Engineer: The target is a transposase from Cyanobacteriota: MYNHGFRSVYRLNAHIVLVVKYRRKAINAEILNRLKEIITDTLQKWDCTLLEFNGEADHVHLLIDYKPDKPLSTLIGNIKTVSSRLIPKEFPWLAKKYFDNKPYFWTGAYFVASCGGVTVEQLKNYVENL

The starting minibinder is: MDFTLAAFNDDGEAVPLKVRPASEESVKKNLKKVAKELGVDFEELYETFEIARKALGFPSVSEVEALQ

Predicted complex (target, then binder):
């Protein structure tokens, strides 16, 4: 149900990939479901929507709907922060089994793909041609 | 249709990546520059790029060559 007209609000889509630190195969079905819940809840707090969520043992792929008035990097940073705090806390065996008892979960870099260039407009640097 | 792929670090800095690689060597050269710009480890970035590329549907160099 819309509370305002379509003429003043628009939404964008982005594909995001988060990869487990060291490519460890740490995500089982229970953890994947928990990640979906955490990410859904976090996105809703930002008035964004999780449109698709898929994962394998070493990564997750999100399709999200977001508004261009918020930096995507801030939103994804919050997702990474919340999940990397909650998942190791709720599944304490992960640190010993996969991360040498370090407080790790995600790699430091993540990847975003979009059509139409919103991610490009957020970029400060240009990668020289191959 | 043009797609934009970018790598981000935890400080929110982003660097665009080429999605149509010419060779494995040029992909590595590009990712070394990106890793330096983002302040991240090159080998870790390269490994995660391969996972991300597949998940996002971008072809590898060998897959592009097979289509030609």

Analyst: All structures and outcomes here are computed, not measured.

Engineer: What is the verdict on A7Y+F8T: a predicted help, a hindrance, or neither?

Analyst: A large hindrance. In the binder's first strand, Ala7 rests on target Phe111, while Phe8 packs against target Ser73, Tyr110 and Val112. The mutant has no reliable pose. Crowding at position 7 or losing the ring at 8 could be responsible.

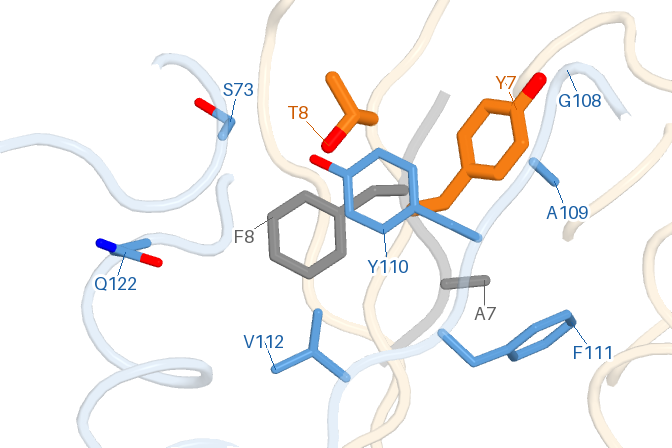
A7Y+F8T, overlaid on the earlier pose near target Ser73, Tyr110, Phe111 and Val112, with old side chains gray, new ones orange and target residues blue. The close-ups each come from a single predicted structure, whose polar contacts are dashed; the text goes by what most predictions agree on, which may be fewer bonds.

Engineer: Does I51E tend to improve or spoil predicted binding?

Analyst: It tends to spoil it. Ile51, on the binder's second helix, lies against target Val19, Arg23 and His59. With glutamate, no dependable pose emerges. Despite the nearby arginine, this spot probably needs nonpolar packing.

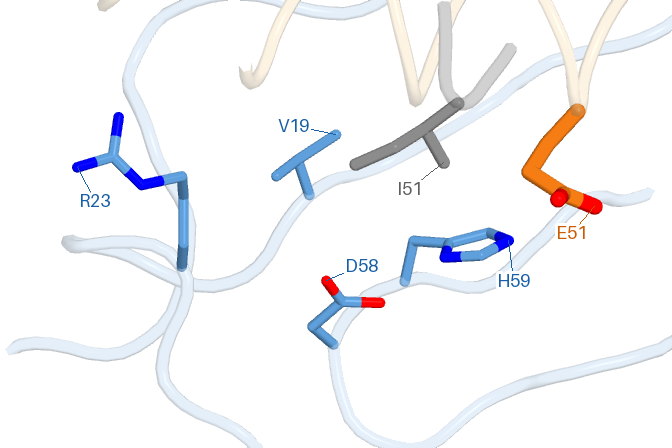
I51E beside target Val19, Arg23 and His59.

Engineer: With A14S+I51K, would the modelled complex be more or less stable?

Analyst: Much less stable, with no clear placement. Binder Ala14 has no steady target contact, so suspicion falls on lysine replacing Ile51's packing with a positive charge near target Arg23, though the mutations aren't separated.

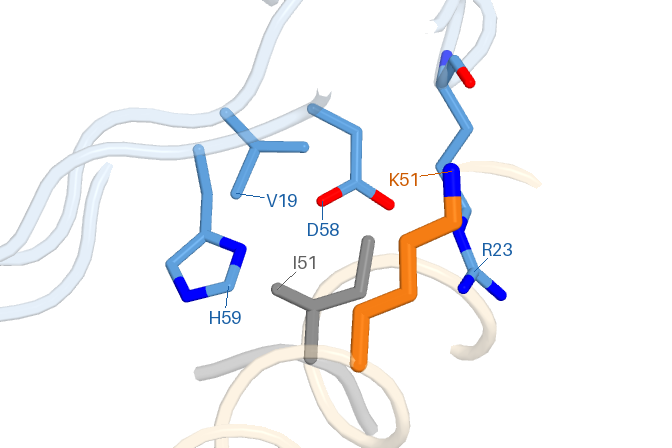
I51K, overlaid on the earlier pose near target Val19, Arg23 and His59.

Engineer: True or false: P21V+V27P is predicted to outperform the best design so far.

Analyst: False, it underperforms, and its pose is uncertain. Binder loop residue Pro21 only grazes target Leu130, and Val27 makes no lasting contact. Proline may disturb the first helix, where position 27 sits.

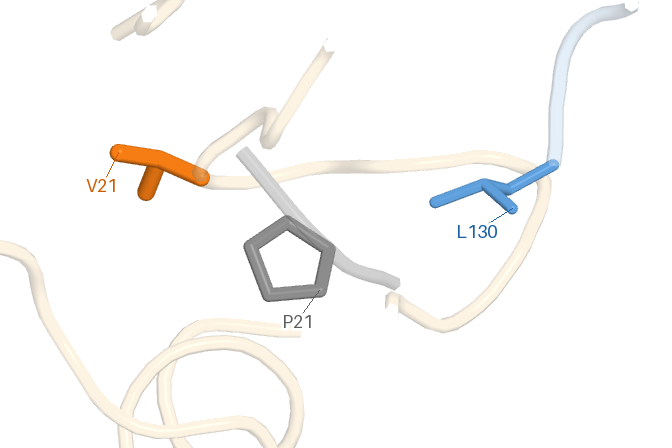
P21V, overlaid on the earlier pose near target Leu130.

Engineer: Is I51V+E65R predicted to be a poorer binder?

Analyst: No, a better one, and both mutations are carried forward. Binder Val51 keeps isoleucine's contacts with target Val19, Arg23 and His59, while position 65, in the third helix, stays off the interface. The pose shifts, but the contacts don't reveal which mutation helps.

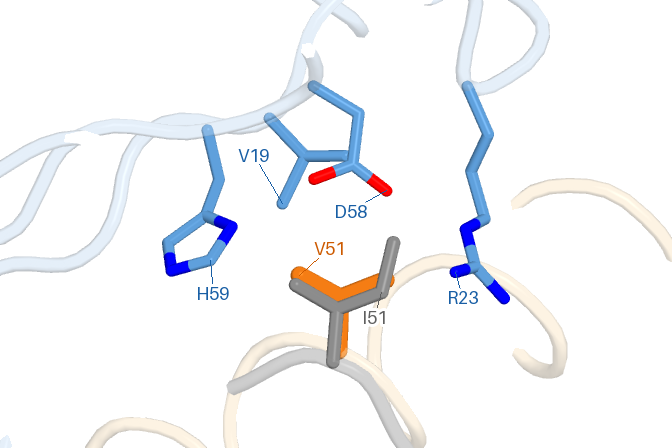
I51V beside target Val19, Arg23 and His59.

Engineer: Is E13S+E47R expected to help, hinder, or do neither?

Analyst: It hinders greatly, leaving no trustworthy pose. Binder Glu13 has no steady contact, and Glu47, on the second helix, brushes target Arg23. Arginine there might be repelled, although serine could contribute.

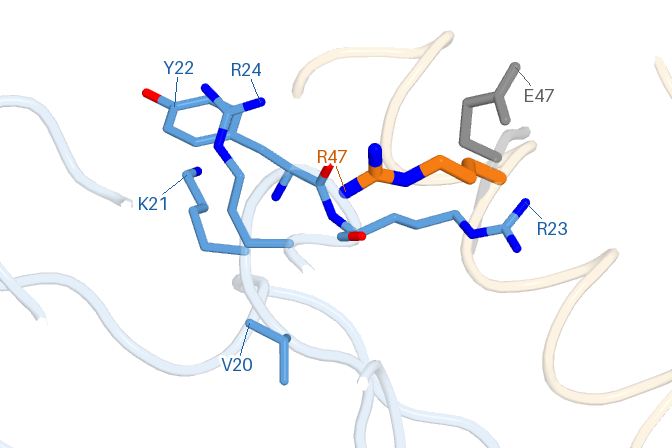
E47R, overlaid on the earlier pose near target Lys21, Arg23 and Arg24.

Engineer: Does F58Y improve or spoil binding in the predictions?

Analyst: It seems to do neither, so it isn't kept. Binder loop residue Phe58 packs against target Ala113, which tyrosine only skims, and binder Phe3 loses target Cys115. These contacts apparently matter little.

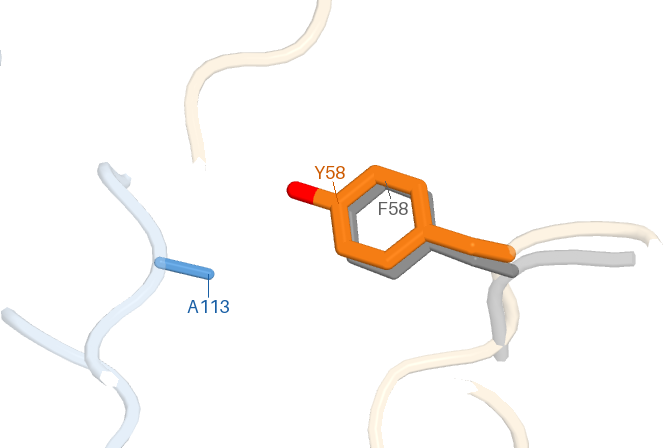
F58Y beside target Ala113.

Engineer: If F8Q goes in, is the computed complex more or less stable?

Analyst: Far less stable. Binder Gln8 keeps the backbone hydrogen bond and packing with target Tyr110, and adds another hydrogen bond to it. But it loses target Ser73 and Val112, and binder Phe58 leaves target Ala113. A polar bond seems a poor substitute for the ring's broad coverage.

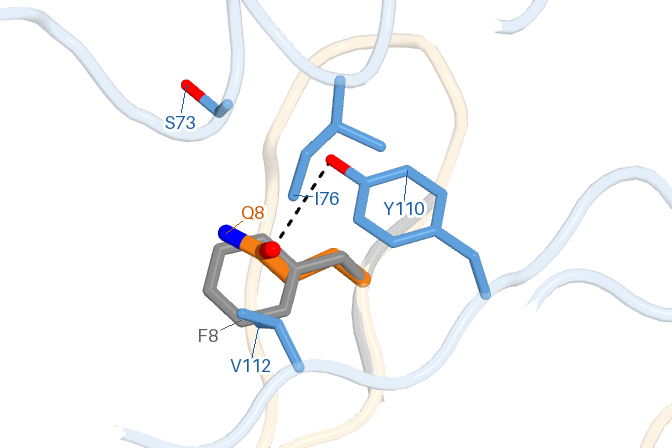
F8Q, with the old binder overlaid on the new pose, near target Ser73, Tyr110 and Val112.

Engineer: True or false: D2N would beat the best design so far in predicted binding.

Analyst: False, they roughly tie, and Asp2 stays. Asparagine loses this binder loop position's backbone hydrogen bond to target Gly116, while the pose shifts and binder Val19 meets target Tyr126. The changes may offset each other.

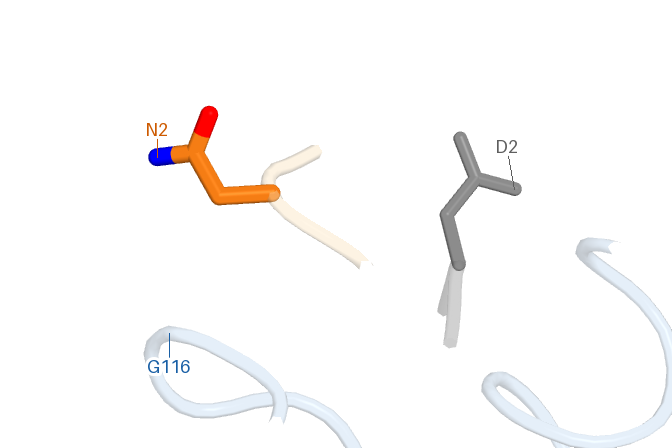
D2N, with the old binder overlaid on the new pose, near target Gly116.

Engineer: Is E44R modelled as a poorer binder?

Analyst: Yes, far poorer. Glu44, on the binder's second helix, forms a salt bridge with target Lys21 and packs against it and Thr107. Arginine gives these up and rests on target Tyr22. Elsewhere, binder Leu5 gains packing on target Phe111 and binder Phe58 loses target Ala113. Reversing the charge beside Lys21 is the likely cost.

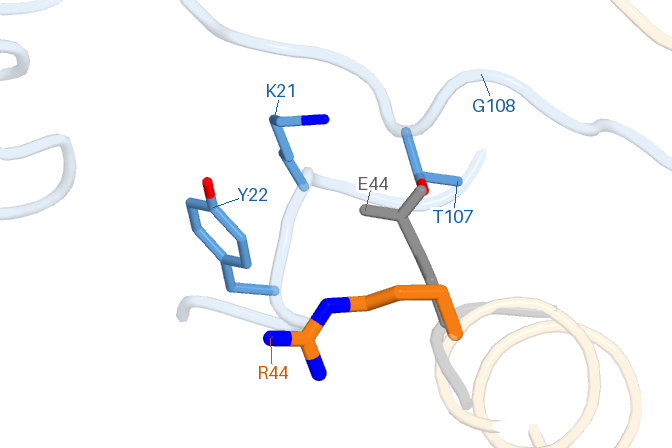
E44R among target Lys21, Tyr22 and Thr107.

Engineer: What about E44R+V51A: a predicted help, a hindrance, or neither?

Analyst: A severe hindrance, without a credible pose. E44R is already damaging alone. Alanine offers less surface to target Val19, Arg23 and His59, but its own effect is unresolved.

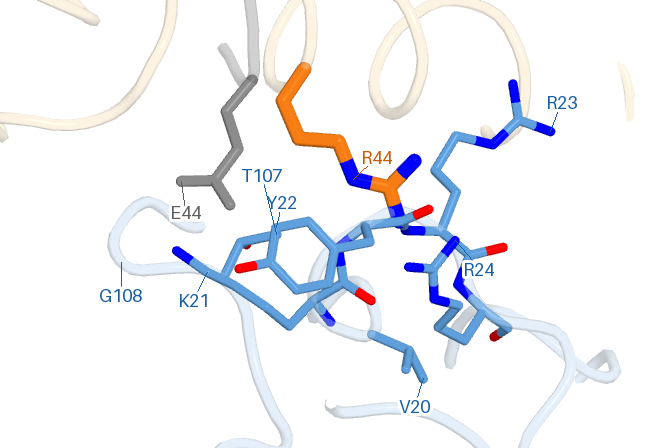
E44R, overlaid on the earlier pose near target Lys21, Arg23 and Thr107.

Engineer: Would L5E+E13I improve or spoil predicted binding?

Analyst: It spoils it badly, and the placement becomes uncertain. Binder Leu5 lightly touches target Phe111, Val112 and Ala113, a nonpolar stretch that probably disfavors a charge. Binder Glu13 has no regular contact, but its replacement could also matter.

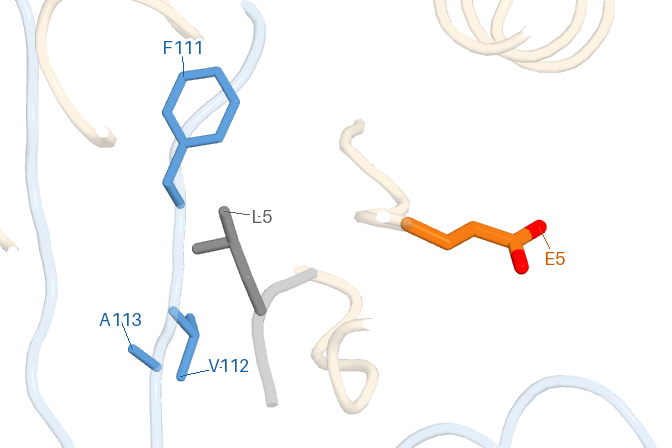
L5E, overlaid on the earlier pose near target Phe111, Val112 and Ala113.

Engineer: Would V51Y+A52G make the modelled complex more or less stable?

Analyst: Much less stable, with no convincing pose. Tyrosine may be too bulky for Val51's place against target Val19, Arg23 and His59. Glycine removes the methyl group that binder Ala52 sets against target Val17 and Phe111, and may loosen the helix.

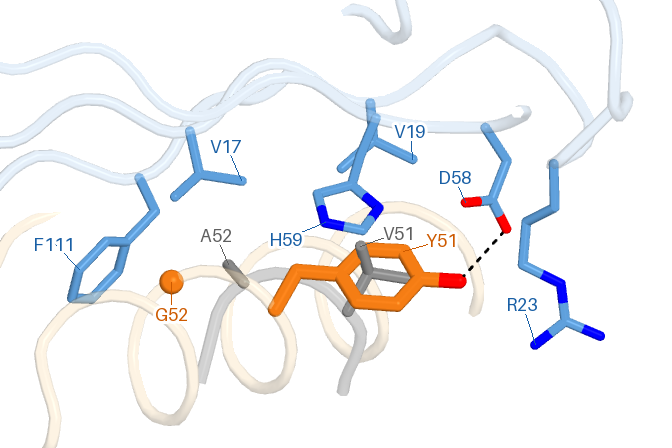
V51Y+A52G near target Val17, Val19, Arg23, His59 and Phe111.

Engineer: True or false: F8Y is expected to outperform the best design so far.

Analyst: True, and it is carried forward. Binder Tyr8 retains the packing on target Ser73, Tyr110 and Val112 and the backbone bond to Tyr110. Set against threonine and glutamine, this suggests the ring matters. No new contact explains the hydroxyl's advantage.

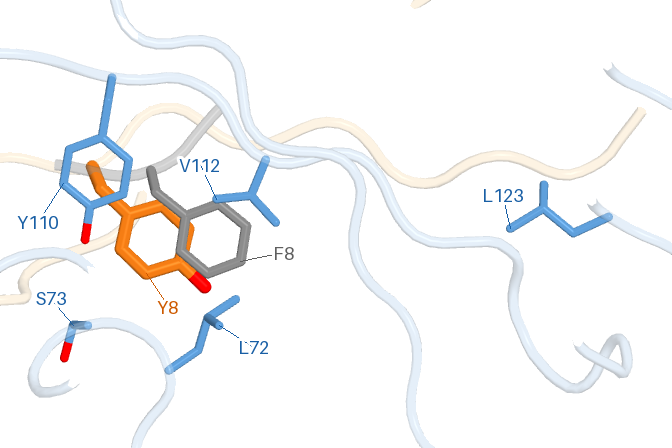
F8Y beside target Ser73, Tyr110 and Val112.

Engineer: Is P16I+K32R a poorer binder by prediction?

Analyst: No, a better one, so both mutations stay. In the binder's second strand, Ile16 reaches target Leu123, where proline had no steady contact. Position 32, in the first helix, remains off the interface. As the pose shifts, binder Glu44 gains a hydrogen bond to target Gly108's backbone, and binder Thr48 gains one to target Thr107. Binder Thr4 loses its backbone bond to target Ser114, and binder Leu17 leaves target Phe111. The new nonpolar contact plausibly helps, but neither mutation is isolated.

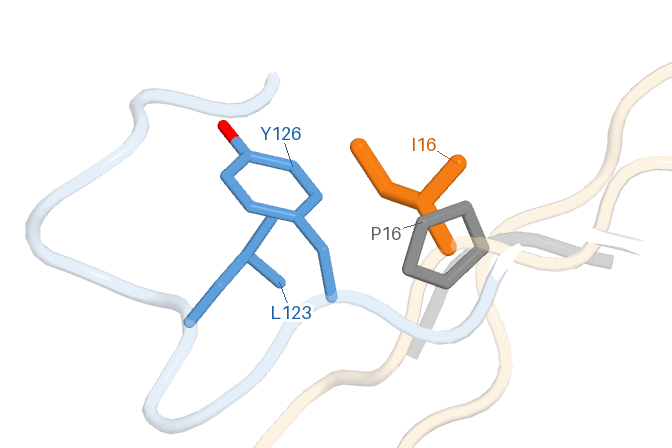
P16I, with the old binder overlaid on the new pose, near target Leu123 and Tyr126.

Engineer: Does E13K+L67V come out as a help, a hindrance, or neither?

Analyst: A large predicted hindrance. Neither binder position, in the second strand and third helix respectively, steadily touches the target before or after. The pose moves, but the contacts leave the loss unexplained.

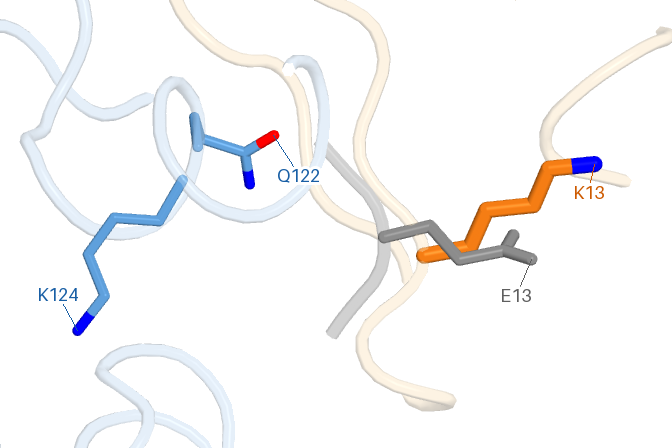
E13K near target Gln122 and Lys124.

Engineer: Does E37I+A55V tend to improve or spoil computed binding?

Analyst: It tends to spoil it. Binder position 37, in the first helix, makes no steady contact either way. On the second helix, Val55 keeps alanine's contact with target Val17 and adds His59 and His61, but neighboring binder Leu56 loses Val17 and His61. Valine may displace it, though E37I could share the blame.

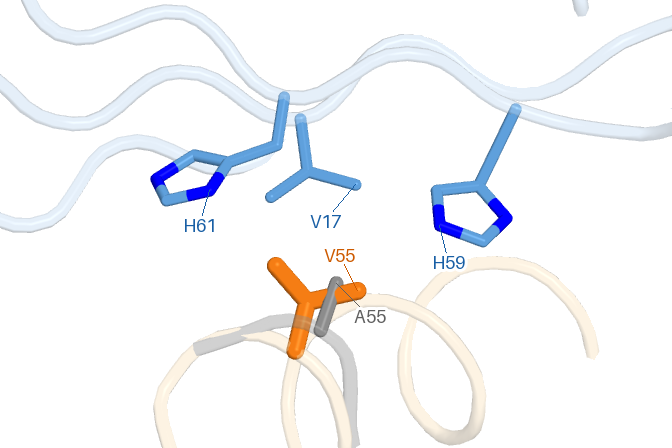
A55V beside target Val17, His59 and His61.

Engineer: Which design comes out best overall?

Analyst: The one carrying F8Y+P16I+K32R+I51V+E65R, predicted to bind far better than the start, with a confidently modelled interface: MDFTLAAYNDDGEAVILKVRPASEESVKKNLRKVAKELGVDFEELYETFEVARKALGFPSVSEVRALQ

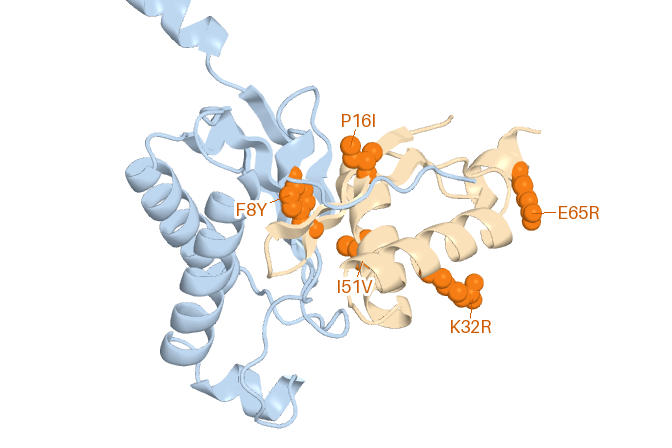
The final complex, with the target pale blue, the binder pale orange and side chains that differ from the start as orange spheres.

Engineer: What does this target want from a binder?

Analyst: The predictions favor a binder strand paired with target Tyr110 and Val112 through the backbones of positions 8 and 6. Position 8 does best with an aromatic ring, especially tyrosine. Binder Leu5, Ala7, Leu45, Thr48, Phe49 and Ala52 form a largely nonpolar cover over target Phe111, and binder Ile16 extends the packing to target Leu123.

Along the second helix, they favor a medium-sized, branched nonpolar side chain at 51, and small alanines at 52 and 55 beside Leu56, which covers target His15, Val17, His61 and Ala113. Acidic residues suit the target's basic edge: Glu44 at Lys21, probably Glu47 at Arg23, and the unvaried Asp10 at Lys80.

They argue against arginine at 44, glutamine at 8 and glutamate at 51. Evidence from paired mutations also cautions against charge at 5, arginine at 47, lysine or tyrosine at 51, extra bulk at 7 or 55, and proline or glycine within the helices. Every mutant replacing Glu13 also fares much worse, so even positions without steady target contacts deserve care.